Designing a minibinder for an HTH hxlR-type protein

Our target is an HTH hxlR-type domain-containing protein from Methanocorpusculaceae.

Here is its sequence: MVIISEELPVHSEICFCPLHGLLDTISKKWALMIIAVIGNHGSAGFNELKRYLCNISSKTLSNTLKDLEEAGLISRQVVDQTPPVVRYYLTVPGWELRELLIPLLTWVMRNGGHADEGCPIHVHCEMPEK

And here is the 92-residue minibinder we start from: NELAKLIKDEKDRKRYLRNSKRLYKEFKEILKKFQKRKIKEGKGPPSDEEIREVAKVEGENQAYYAYRFPELGTEYILEESLQKFKKIIENN

The two are predicted to dock like this:
Amino acid sequence: MVIISEELPVHSEICFCPLHGLLDTISKKWALMIIAVIGNHGSAGFNELKRYLCNISSKTLSNTLKDLEEAGLISRQVVDQTPPVVRYYLTVPGWELRELLIPLLTWVMRNGGHADEGCPIHVHCEMPEK
Amino acid sequence: NELAKLIKDEKDRKRYLRNSKRLYKEFKEILKKFQKRKIKEGKGPPSDEEIREVAKVEGENQAYYAYRFPELGTEYILEESLQKFKKIIENN
């Protein structure tokens, strides 16, 4: 198994060049949480994601979903055109990324003062019923 | 089925594939009923190809979710996914 870490070709004086595109995408504020939340439900629509993520703007959600789709981490399917019904799904790389997030989010919860908030994959805004 | 490749245990993979095929048929049925409603209403219905693609992706992903979180109850997750999807479609 090859996990990109510290051994990278040098193409830039300030970053790990092979990580540049994908790491930039998943480093965005909401990107990892969107991946986690879609995986928590098997699929999700735009309004569901807004509800689950609390305080994300429609513009930020739309732009981040576009970036994640372009990175090959999620796929978008149109169920109906009028009115539009759109569902988002994790791709194989998206599911692989989600598996890596569990220990990371667990670590974040422990070290961010939220150690008693339960499962790291179930973020606070996701827990309430609609 | 690309998500099946992520499942290393053969018994789990076979169960996943069975659940994925079951869900495909059930999501397809939901979408076929939706298509008929859109036709009756004189609205632009989804095509048969769009129905097949959505049913395939939804079924594969919901079955994978059920495989990944077996402690929630595999059958419960499968049924809940169908009811949630039906509700989304009916509200549209």

All the structures are computed, so take every effect on binding as a prediction rather than a measurement.

We begin with E2->F/K84->Q, which is predicted to render the binder far less sticky toward the target. In the starting design, binder E2 only grazes target V92, while binder K84 forms a salt bridge with target E48 and a hydrogen bond with target Y52. The model cannot place this mutant reliably. Losing the lysine's charge is a plausible cause, but the phenylalanine may share the blame. The start remains our working design.

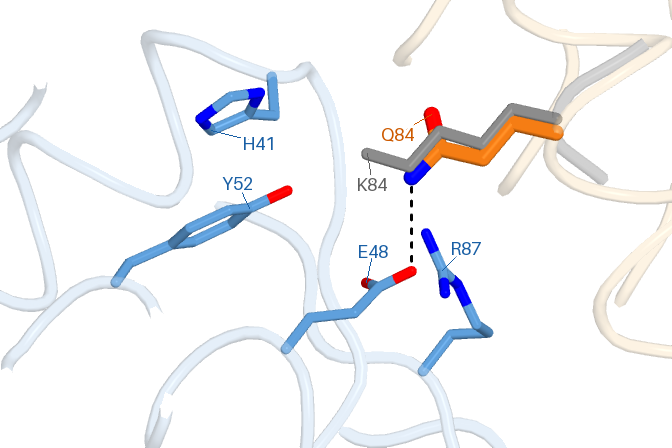
Binder K84->Q with target H41, E48, Y52 and R87, with the old side chain in gray, the new one in orange and target residues in blue. Only one of the repeated predictions is pictured each time, with dashes for its possible hydrogen bonds; some don't hold up in repeat predictions, and the text doesn't count them.

In the K38->E mutant, predicted recognition of the target is about equal to that of the working design. The lysine pairs with target D80 and hydrogen-bonds to the backbone of target T82, whereas the glutamate only brushes target Q81 and T82. You might expect a charge reversal to cost something, and the contacts don't explain why it is tolerated. We keep the lysine.

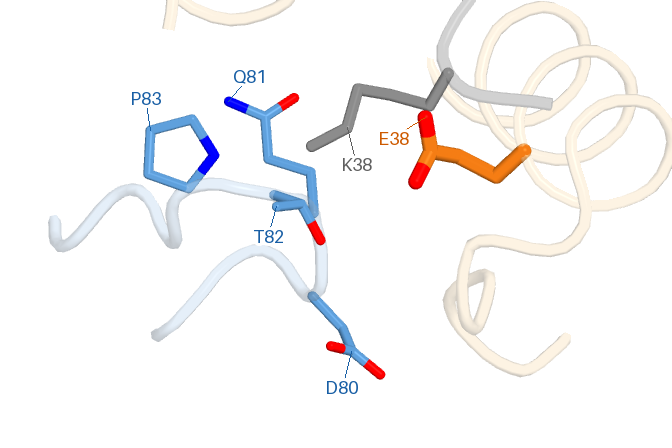
Binder K38->E beside target D80, Q81, T82 and P83.

The computed effect of L6->H/N92->F on binding is strongly negative. Binder L6 in helix 1 rests against target V92 and E96, and binder N92, at the chain's end, lies against target V85. The mutant has no trustworthy bound structure. Histidine may be too polar for the first site, or phenylalanine too bulky for the second. Neither is kept.

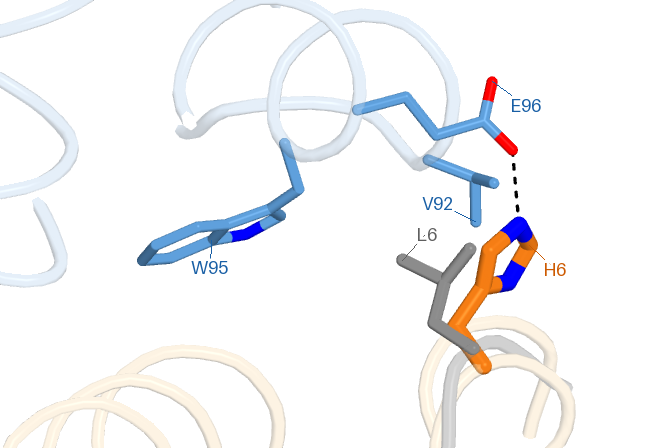
Binder L6->H with target V92, W95 and E96.

What F34->N/R68->K does to predicted binding is improve it greatly. In helix 2, binder F34 leans on target D80, and the asparagine hydrogen-bonds to it instead; an amide is a more natural partner for a carboxylate than a greasy ring is. In helix 3, binder K68 keeps the arginine's salt bridge with target E99 and also lies against target W95. Elsewhere, binder K38 and E50 gain hydrogen bonds to target T82 and Q81, respectively, and binder F85 meets target V79. We can't divide the credit, and both replacements enter the working design.

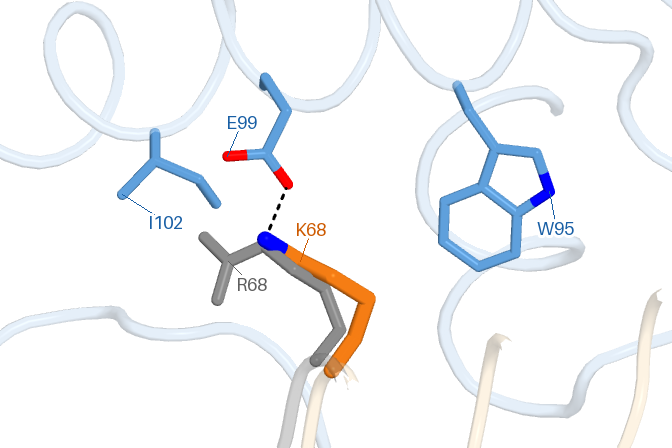
Binder R68->K with target W95, E99 and I102.

Next we assess V54->T, whose modeled binding is on par with that of the working design. This helix 3 valine sits against target V79. Threonine has nearly the same shape, keeps that contact, and also touches and hydrogen-bonds to target Q77. Perhaps the new bond only repays the cost of taking a hydroxyl out of water. The valine stays.

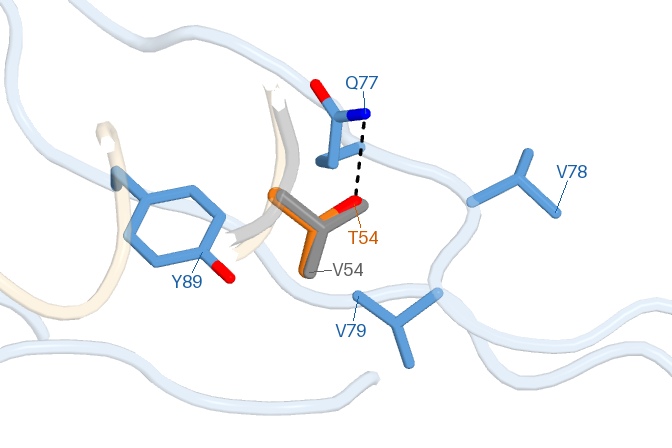
Binder V54->T with target Q77, V78, V79 and Y89.

Given L6->S/E58->L, the model expects sharply diminished binding. Binder E58 in helix 3 hydrogen-bonds to target S43 and Y89, which a leucine side chain cannot do, and serine offers much less surface than binder L6 presents to target V92 and E96. Either loss could matter, but with no dependable placement for the mutant, that is inference. We leave both behind.

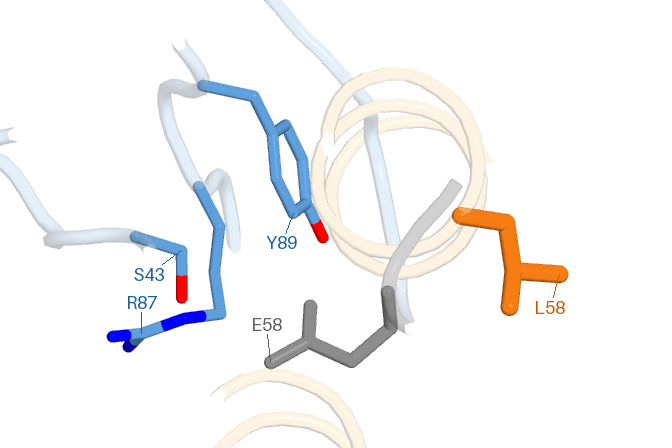
Binder E58->L, overlaid on the earlier design's pose, with target S43, R87 and Y89.

In the model, L6->M/I89->A renders the binder less sticky toward the target. Methionine keeps the leucine's contacts with target V92 and E96 and adds target W95. In helix 4, however, alanine gives up the isoleucine's contact with target V79, and binder N92 loses a hydrogen bond to the backbone of target P83. Gains elsewhere, including a salt bridge from binder E58 to target R87, apparently don't compensate. The alanine is the likelier cause, though it isn't tested alone, and we take neither replacement.

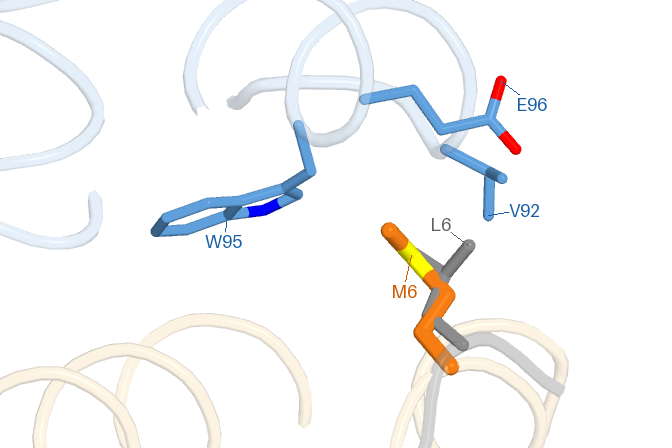
Binder L6->M with target V92, W95 and E96.

In the F69->Y/F85->I mutant, predicted recognition is far poorer than in the working design. Binder F69, in a loop, touches target N40, and binder F85, in helix 4, touches target V79. The added hydroxyl may be hard to accommodate, or isoleucine may fail to fill the ring's space. The mutant's position on the target is too uncertain to tell, and both phenylalanines stay.

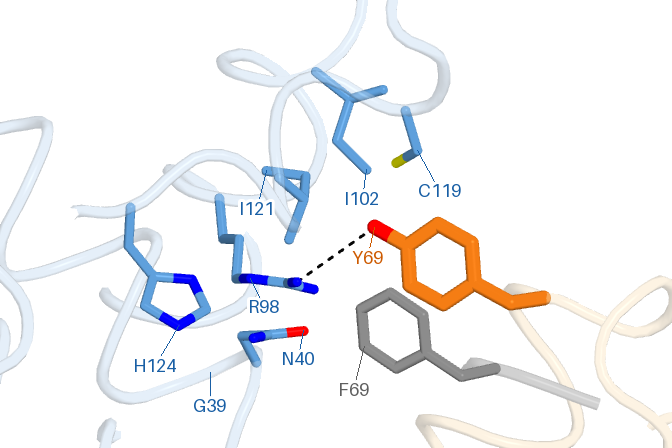
Binder F69->Y among target residues including N40, R98, I102 and H124.

The effect of P46->L/I89->L on predicted binding is positive. Binder P46, in a loop, has no lasting contact with the target, but leucine there reaches target V79, D80 and Q81. Binder L89 keeps the contact with target V79 and extends to D80. Binder F85 and I88 now meet target R87, while binder K38 trades a hydrogen bond to target T82 for one to the Q81 backbone, and binder E50 loses its bond to target Q81. Fuller coverage of this target strand probably explains the gain. We carry both leucines forward.

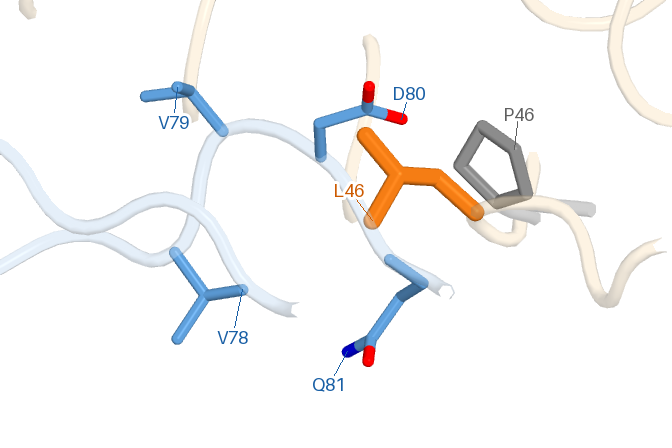
Binder P46->L with target V78, V79, D80 and Q81.

What G44->Q does to computed binding is essentially nothing. This loop residue hydrogen-bonds to target T82 through its own backbone, so glutamine keeps the bond. The new side chain touches target Q81, but binder K38 loses its bond to that residue's backbone, and contacts with target M127 and R87 slip. Gains and losses may cancel, and we stay with glycine.

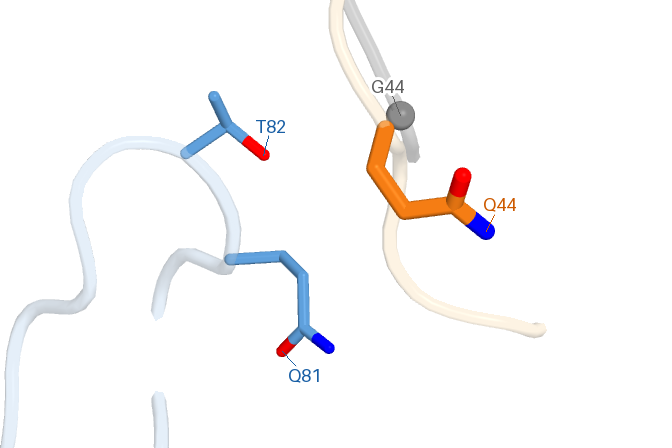
Binder G44->Q beside target Q81 and T82.

Now we assess N61->K/Y65->S, and its predicted binding is far weaker than that of the working design. Both positions are in helix 3. Binder N61 sits against target Y89 and hydrogen-bonds to target W95; binder Y65 covers target N40, H41 and G42 and bonds to the N40 backbone. The model finds no convincing arrangement for the mutant. A long, charged lysine may not fit between the aromatics, and serine may fall short of its partners. We discard the pair.

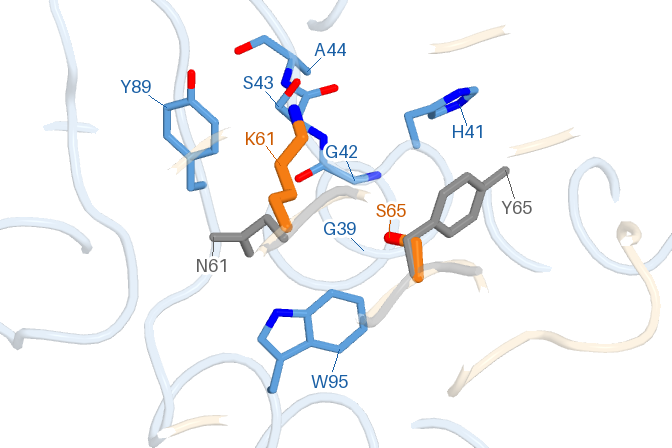
Binder N61->K/Y65->S, overlaid on the earlier design's pose, with target residues including H41, G42, Y89 and W95.

Given Y76->F, the model expects binding that is practically unaltered. This helix 4 tyrosine touches target P128, whereas phenylalanine makes no persistent contact, and binder I88 also lets go of target R87. Those contacts seem to contribute little. The tyrosine stays.

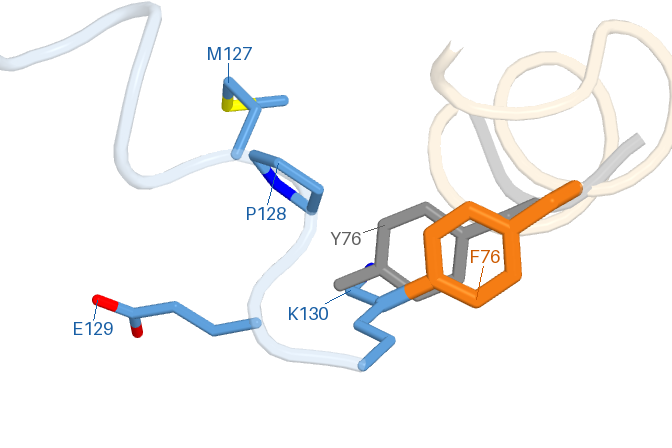
Binder Y76->F near target M127, P128, E129 and K130.

V57->Y/E71->I is predicted to render the binder much less sticky. Binder V57 in helix 3 nestles against target Q77 and Y89, while binder E71, in a loop, hardly reaches target M127. Crowding by the large tyrosine is a reasonable guess, but the mutant can't be placed with confidence, and the isoleucine may contribute. Neither goes forward.

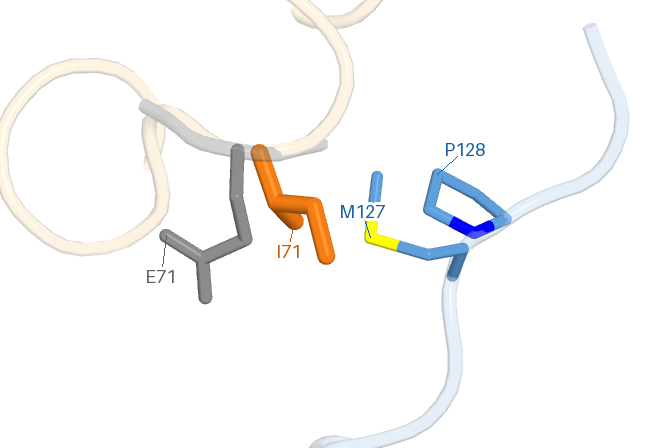
Binder E71->I, overlaid on the earlier design's pose, with target M127 and P128.

In the N34->R/V57->A mutant, modeled recognition roughly equals that of the working design. Arginine lies against target D80 and replaces the asparagine's hydrogen bond with a salt bridge. Alanine keeps the valine's contact with target Y89 but loses Q77, and binder L72 and F85 release target M127 and R87, respectively. Each replacement could be harmless, or one could offset the other. The working design is unchanged.

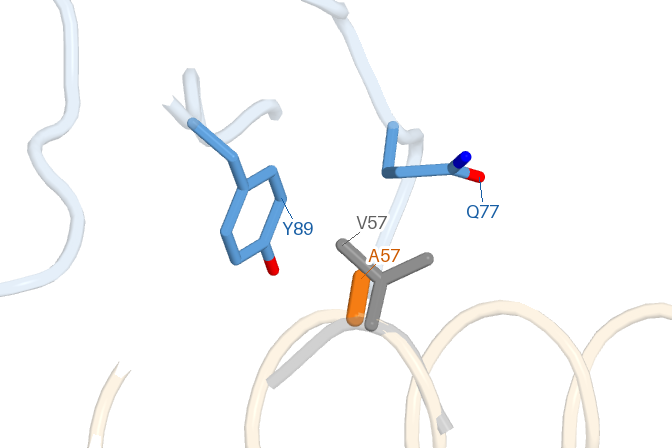
Binder V57->A with target Q77 and Y89.

We turn to E53->L/Q62->N, whose computed binding is far weaker than that of the working design. In helix 3, leucine settles against target Q77, which the glutamate only skims. Binder Q62, though, hydrogen-bonds to target S43 and the H41 backbone and lies over target G42. Asparagine carries the same amide on a chain one carbon shorter and scarcely reaches them. Hydrogen bonds to target Q81 and T82 vanish as well. Lost reach is the likely explanation, though not an isolated one, and we drop both replacements.

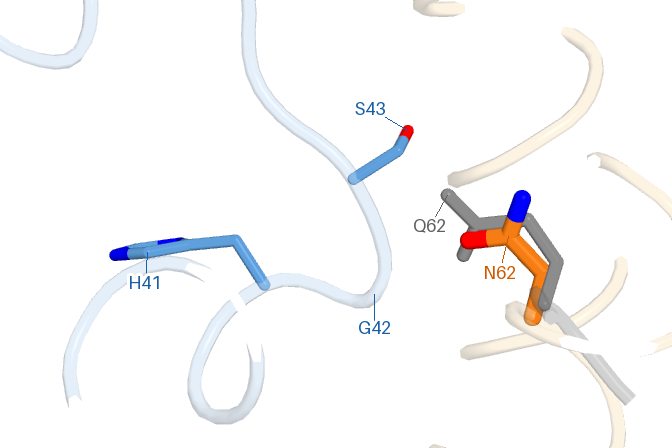
Binder Q62->N with target H41, G42 and S43.

Given K43->T/L89->N, the model expects greatly diminished binding. Binder K43, in a loop, rests on target T82, which threonine merely grazes. Binder L89 covers target V79 and D80, while asparagine retains only a faint touch on D80. Again, hydrogen bonds to target Q81 and T82 disappear. Together with the earlier alanine, this suggests that binder position 89 needs nonpolar bulk, though each came with a second replacement. We keep the lysine and leucine.

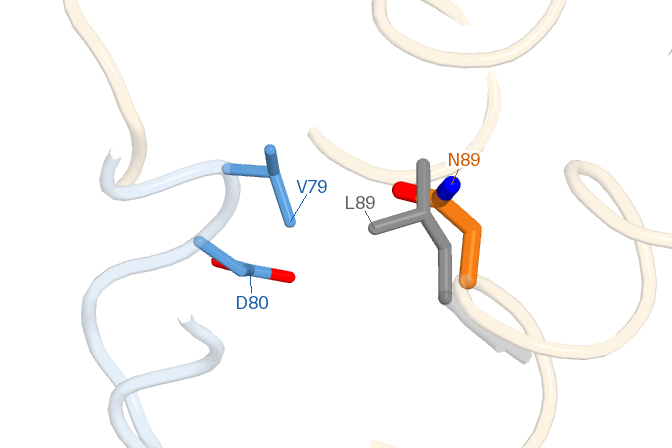
Binder L89->N with target V79 and D80.

The predicted effect of N61->E/N92->E on binding is strongly negative. In the working design, binder N92 hydrogen-bonds to target D80 and the P83 backbone and touches target P83 and V85. Glutamate cannot donate those bonds and may be repelled by the aspartate. At binder position 61, it would bring a charge beside target Y89 and W95. No reliable complex emerges to test either idea, and both asparagines stay.

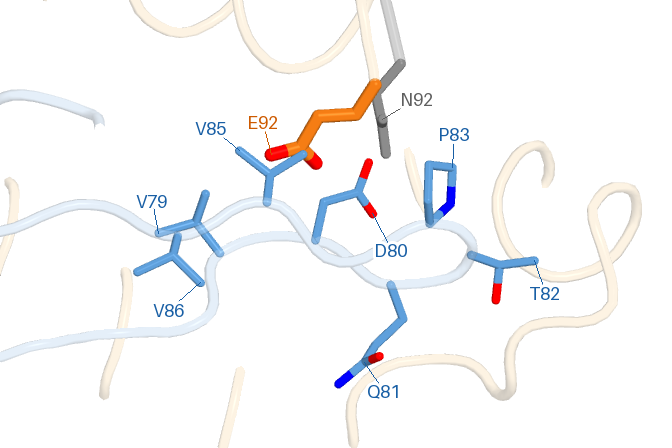
Binder N92->E, overlaid on the earlier design's pose, with target residues including D80, P83 and V85.

What Y65->R does to predicted binding is improve it. Arginine preserves the tyrosine's hydrogen bond to the backbone of target N40 and its contacts with target H41 and G42. Binder F69 takes over the packing against target N40, while binder Q62 loses its bond to target S43. Arginine's long, flexible donor may suit a backbone carbonyl, but the contacts alone don't clearly explain the gain. We keep this replacement.

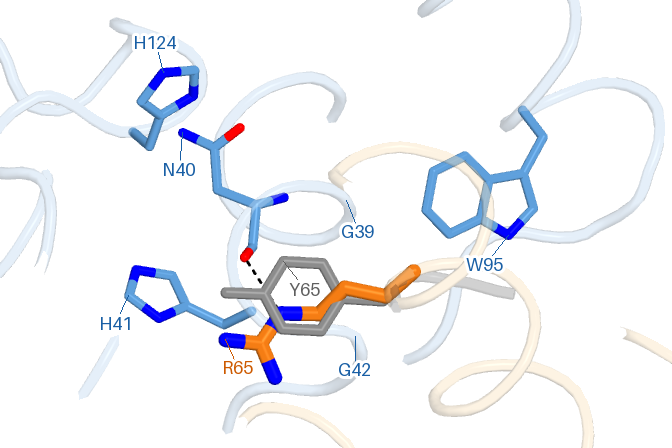
Binder Y65->R with target residues including N40, H41, G42 and W95.

That gives us the best design overall, which carries F34->N/P46->L/Y65->R/R68->K/I89->L and is predicted to bind far better than the start.

Here is its sequence: NELAKLIKDEKDRKRYLRNSKRLYKEFKEILKKNQKRKIKEGKGPLSDEEIREVAKVEGENQAYRAYKFPELGTEYILEESLQKFKKILENN

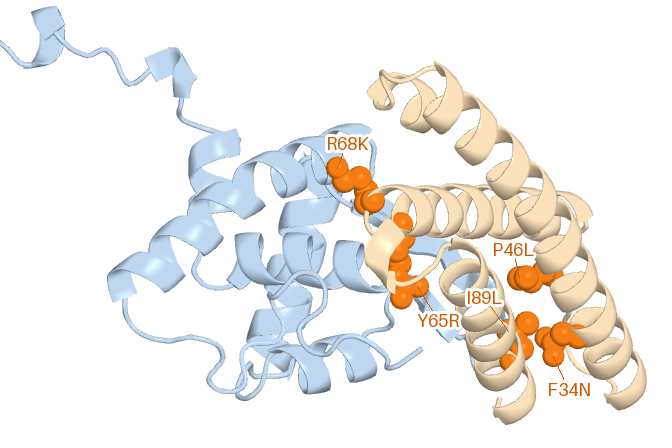
The whole final complex, with the target in pale blue, the binder in pale orange and side chains that differ from the start as orange spheres.

So what does this target want? Around target V79, the predictions favor nonpolar cover, supplied by binder L46, V54, F85 and L89. Next door, target D80 is best served by hydrogen-bond donors such as binder N34 and N92. Binder helix 3 carries much of the rest: a small side chain at 57, glutamate at 58 for target S43 and Y89, and a neutral amide at 61 for target Y89 and W95. Long donors, binder Q62 and R65, reach the target backbone at H41 and N40, and binder K68 pairs with target E99. The favored design also retains binder L3 and L6 against target V92, and binder K84 opposite target E48.

The predictions argue against small or polar residues at binder position 89, polar ones at 6, bulk at 57, charge at 61 and shorter side chains at 62 or 65, although all these warnings come from paired replacements. They tolerate the changes tried at binder positions 38, 44, 54 and 76, where gaining or losing a contact makes little difference to modeled binding.